# Side-chain changes in a minibinder against a TetR/AcrR family regulator

The target, a TetR/AcrR family transcriptional regulator from Actinomycetes: MENSNGLESASARASGESKPSAGKRPAREAPARGSLPVLGQPAPERADAARNRLRILDAAARLHAEHGIAGLNMDDVATAAGVGKGTLYRRFTDKAGLAAALLDERGRQLHERLMYGPAPLGPGAPGLERLTAFVAAYVEHTVRSLDLVLLSETGTPGGRLAKPVYPFWRRHVEVLMEAAGTPDPRVRAEALLAMLSAEQLQHWTVTDGRPVPALIETLGRAARALAAS

The starting design, an 84-residue minibinder: MSLEEEVYDLFLEKLRRALERHEREEEENGSSSSSPTYSEIFFSAFRAYDRLVDENPPEDVLDLLYSLDDDDDDDDLDAFFRRR

The site is mostly helical. Target H111, M115, Y116 and F168 form a largely nonpolar patch, flanked by charged residues including D104, R108, R130, R170, R171 and R186. The binder meets it with helices 1 and 2.

All structures and effects here come from computation, and none is measured experimentally. Each trial is compared with the baseline, meaning the best design up to that point.

## Trial 1: S39→R + E40→I + Y49→W

These helix 2 changes are computed to be strongly unfavorable. R39 forms a salt bridge with target D104, which serine only grazes, but W49 gives up most of the tyrosine's packing against target R171. Position 40 has no steady contact either way. The binder adopts a different pose, and no single change can be blamed.

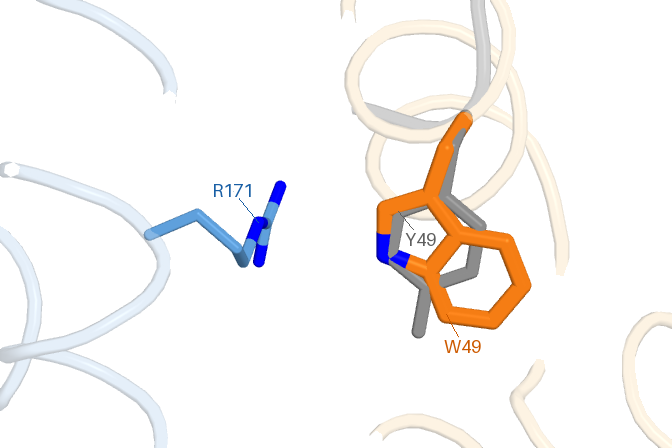
Binder Y49→W beside target R171, with the old side chain in gray, the new one in orange and target residues in blue. The close-ups each come from a single predicted structure, whose polar contacts are dashed; the text counts only contacts that most of the models share.

## Trial 2: L12→Y + R16→L + R21→D

This helix 1 variant is expected to be a much weaker binder. Y12 keeps target M115 and adds F168, L16 still rests on target Y116, and position 21 stays off the interface. The pose changes, but these contacts do not explain the loss.

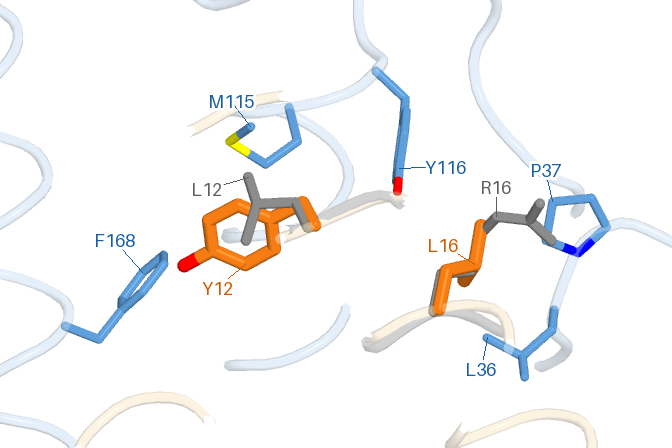
R16→L and L12→Y near target M115, Y116 and F168, with the old binder superimposed on the new pose.

## Trial 3: R24→K + S39→D + F42→A

The combination is computed to be highly unfavorable. Alanine removes the ring that packs against target H111, M115 and F168, while D39 puts a negative charge beside target D104. Either could plausibly hurt, whereas position 24 has no steady contact. As the pose shifts, binder E4 and V53 also lose their packing.

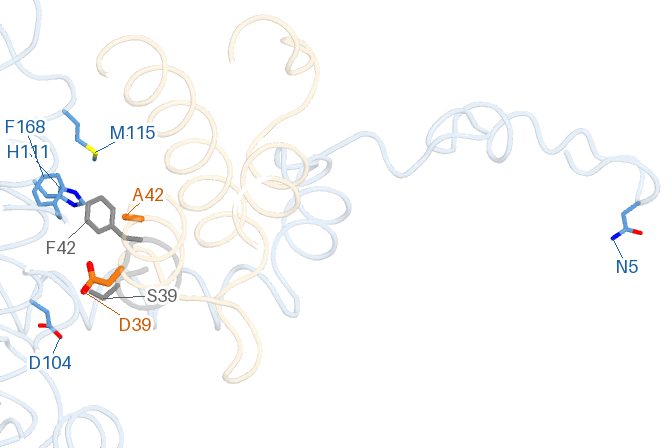
F42→A and S39→D with target D104, H111, M115 and F168.

## Trial 4: D50→W

With this one change, the design is expected to be a far weaker binder. D50, on helix 2, forms salt bridges with target R170 and R171, and tryptophan can only pack against them. Binder Y49 gains a hydrogen bond to R171, but V53 loses its packing there and D54 loses its bridges to target R171 and R186. This arginine cluster appears to need acidic partners.

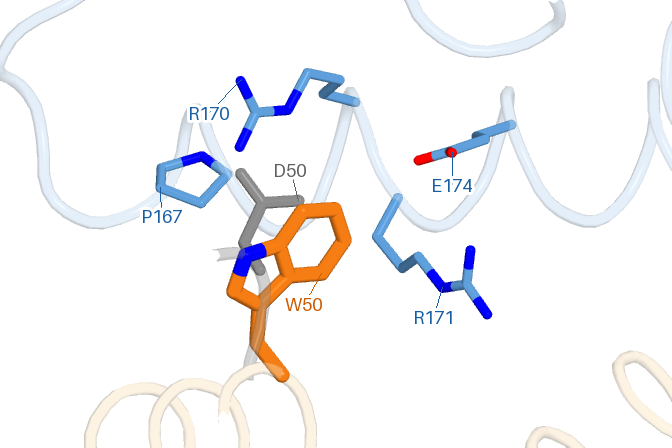
D50→W among target P167, R170, R171 and E174.

## Trial 5: E26→D

Shortening this helix 1 side chain is computed to be neutral. E26 only brushes target R46, and D26 has no steady partner, so little seems to be at stake despite a different pose. The baseline stays.

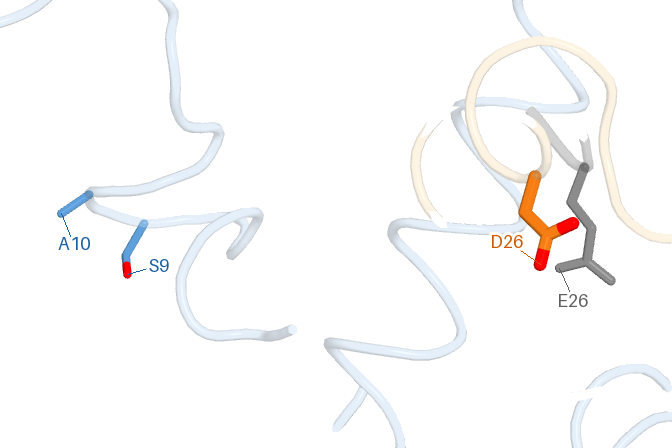
E26→D near target S9 and A10.

## Trial 6: L12→M

This change is computed to be favorable, and it enters the baseline. Methionine keeps leucine's packing on target M115, reaches F168 and makes a backbone hydrogen bond with Y116 in a shifted pose. Its flexible, unbranched chain may settle more easily against the patch. Reaching F168 is evidently no guarantee, since Y12 does so in trial 2.

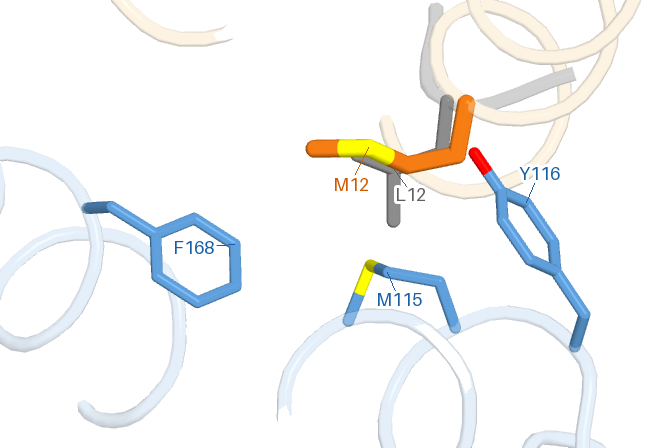
L12→M with target M115, Y116 and F168.

## Trial 7: F42→Y

Adding a hydroxyl is expected to give a much weaker binder. Y42 packs on target H111 and hydrogen bonds to it, but loses the contact with F168, and binder F46 comes off target P167. The likely lesson is that a polar tip fits this spot poorly, even when it finds a partner.

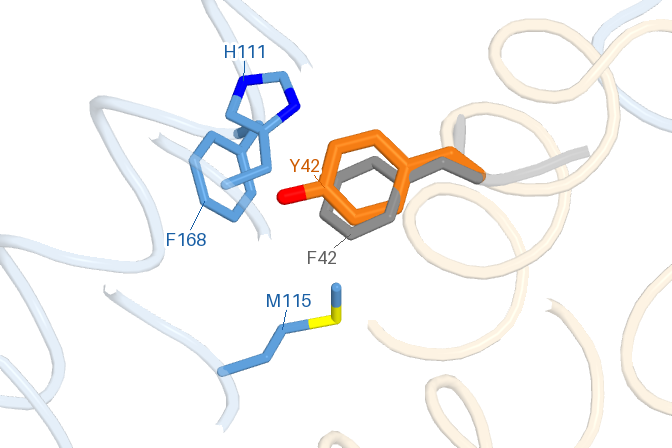
F42→Y with target H111, M115 and F168, the old binder overlaid on the new pose.

## Trial 8: M12→G + S39→N + F43→I

Together these are computed to be favorable, and all three join the baseline. Where serine hardly reaches target D104, N39 hydrogen bonds to its backbone and side chain and to H111, and packs against D104 and R108. I43 keeps the phenylalanine's contacts with target H111, P164 and V165, while G12 surrenders nearly all of methionine's.

In the shifted pose, binder T37 hydrogen bonds to D104 and E23 pairs with R108, although E40 nears the like-charged D104 and F46 leaves P167 and R171. The neutral amide of N39, both donor and acceptor, is a plausible source of the gain, but no variant isolates it.

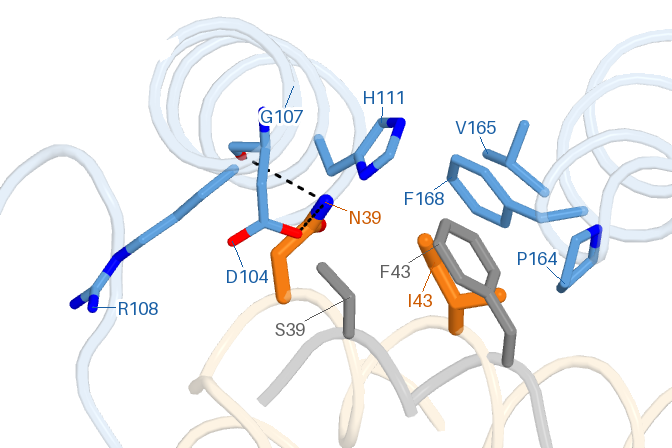
F43→I and S39→N with target D104, R108, H111, P164 and V165.

## Trial 9: E26→R

Reversing the charge is computed to make no real difference, and the baseline stands. Neither residue holds a steady target contact, which agrees with the tolerance seen in trial 5.

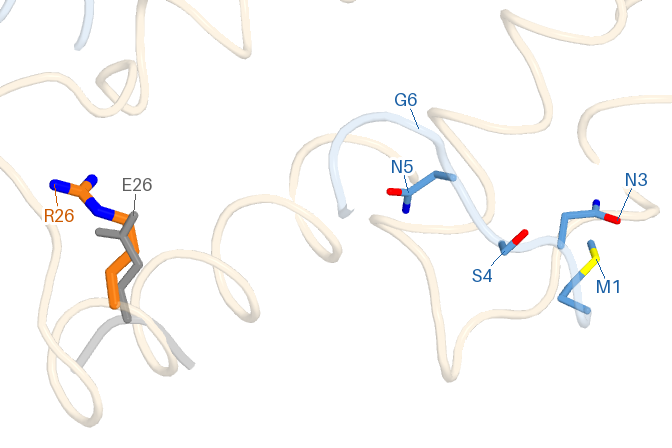
E26→R near target M1, N3, S4, N5 and G6.

## Trial 10: S32→P

This variant is expected to bind about as well as the baseline and is not kept. S32 sits in the loop between helices 1 and 2, grazing target R46. Proline loses that touch and restricts the backbone, apparently at no cost.

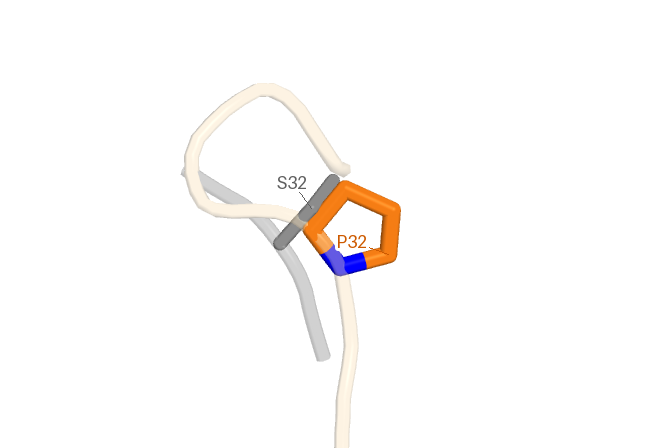
S32→P, with the old binder placed on the new pose and no target residue near enough to draw.

## Trial 11: E20→D + E27→L + S35→Y

The net effect is computed to be neutral, so the baseline holds. None of the original residues, on helix 1 and the loop, has a steady target contact. The pose differs, but among the replacements only L27 reaches the target, just brushing its A50.

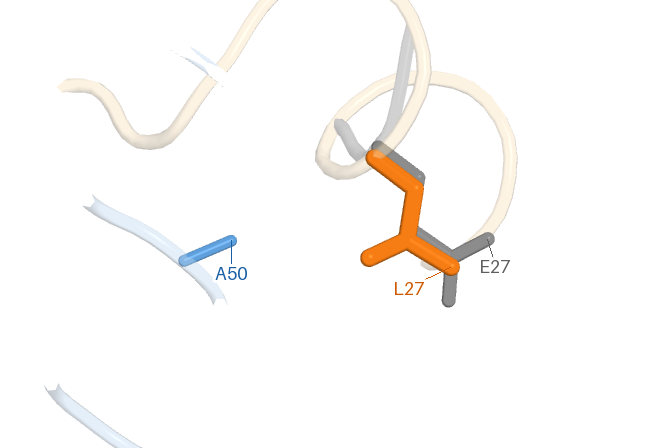
E27→L near target A50, with the old binder aligned to the new pose.

## Trial 12: L15→D

A much weaker binder is expected here. Both residues only skim target Y116, so direct contacts do not account for the drop. The pose changes, perhaps because a charge is poorly tolerated beside the nonpolar patch, or because the leucine helps hold helix 1 in place.

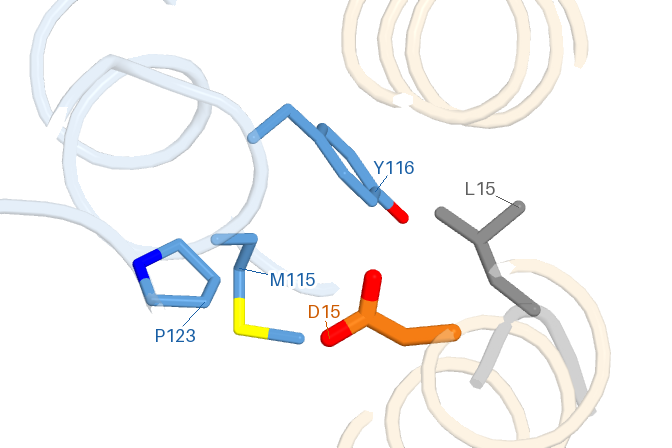
L15→D near target M115, Y116 and P123, with the old binder superimposed on the new pose.

## Trial 13: K14→I + R17→L + S31→E

This set is computed to be strongly unfavorable. R17 loses a faint touch on target L7, position 31 loses one on target R46, and position 14 has no steady partner before or after. The binder sits differently, but such marginal contacts leave the size of the effect unexplained.

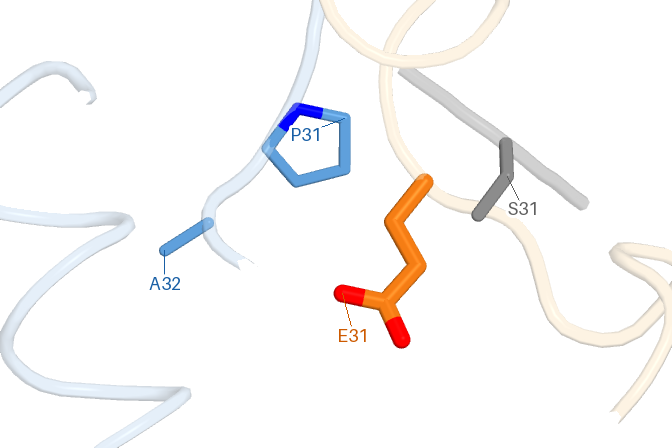
S31→E near target P31 and A32, with the old binder overlaid on the new pose.

## Trial 14: S2→Y + R16→F + S31→W

The variant is expected to be a weaker binder. F16 extends the arginine's packing on target Y116 to H111, E112 and M115, and W31 packs on target R91, while Y2 loses a slight contact with target A179. The extra packing comes with a different pose and no net benefit, for reasons the contacts do not reveal.

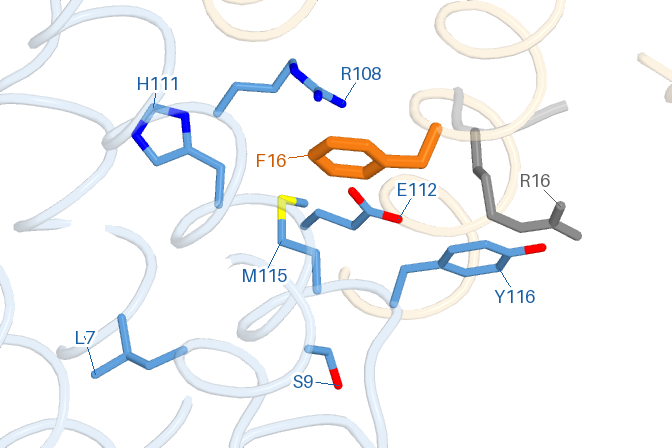
R16→F with target H111, E112, M115 and Y116.

## Trial 15: D9→I + F42→Y + D50→Y

These changes are computed to be very unfavorable, and no reliable pose emerges from which to read new contacts. They remove the acid that pairs with target R130, the acid that pairs with R170 and R171, and the plain ring against H111, M115, Y116 and F168. Trials 4 and 7 make positions 50 and 42 suspects, while D9→I is never tested alone.

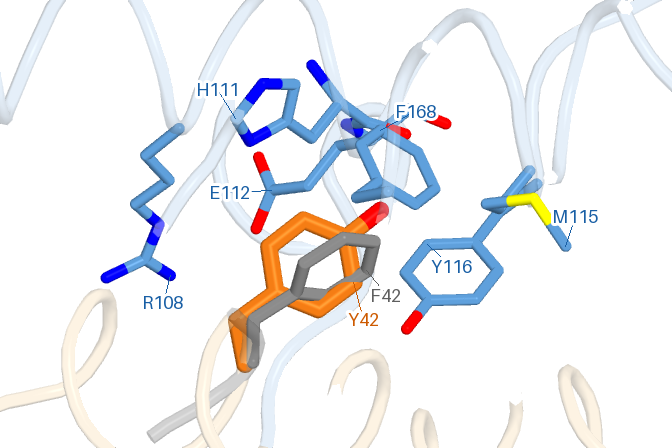
F42→Y with target H111, M115, Y116 and F168, the variant placed on the earlier design's pose.

## What this target wants from a binder

The best design comes from trial 8 and differs from the start by L12→G + S39→N + F43→I. It is expected to be a much stronger binder than the starting design, and its interface is predicted with confidence.

Its sequence: MSLEEEVYDLFGEKLRRALERHEREEEENGSSSSSPTYNEIFISAFRAYDRLVDENPPEDVLDLLYSLDDDDDDDDLDAFFRRR

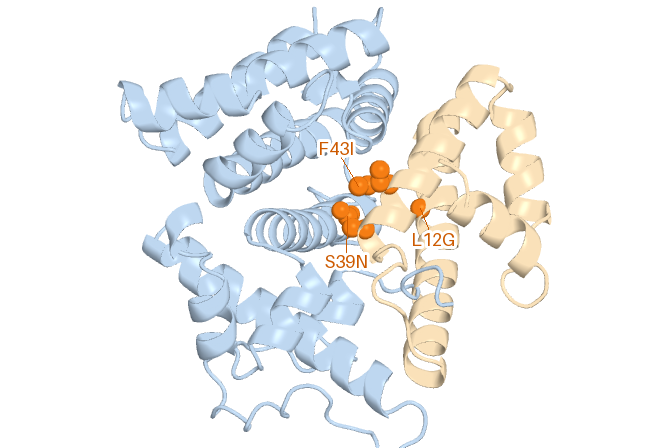
The final complex, with the target in pale blue, the binder in pale orange and side chains that differ from the start as orange spheres.

The predictions favor a nonpolar center on helix 2. Binder F42 covers target H111, M115, Y116 and F168, with F46 beside it and I43 against H111, P164 and V165. On helix 1, Y8 packs along target M115, R171, H172 and V175 and hydrogen bonds to H172. Position 12 seems not to need bulk, at least alongside N39 and I43.

Around that center, the predictions favor acids facing the target's arginines: D50 and D54 at R170, R171 and R186, E5 and D9 at R130, and E23 at R108. Of these, only D50 is tested alone. Near target D104 and H111, the best design uses a neutral hydrogen-bonding residue, N39, and both charged replacements there occur in unfavorable combinations.

The clearest changes to avoid are tyrosine at 42, tryptophan in place of the acid at 50 and aspartate at 15. Positions 26 and 32 tolerate the changes tried but offer no computed gain.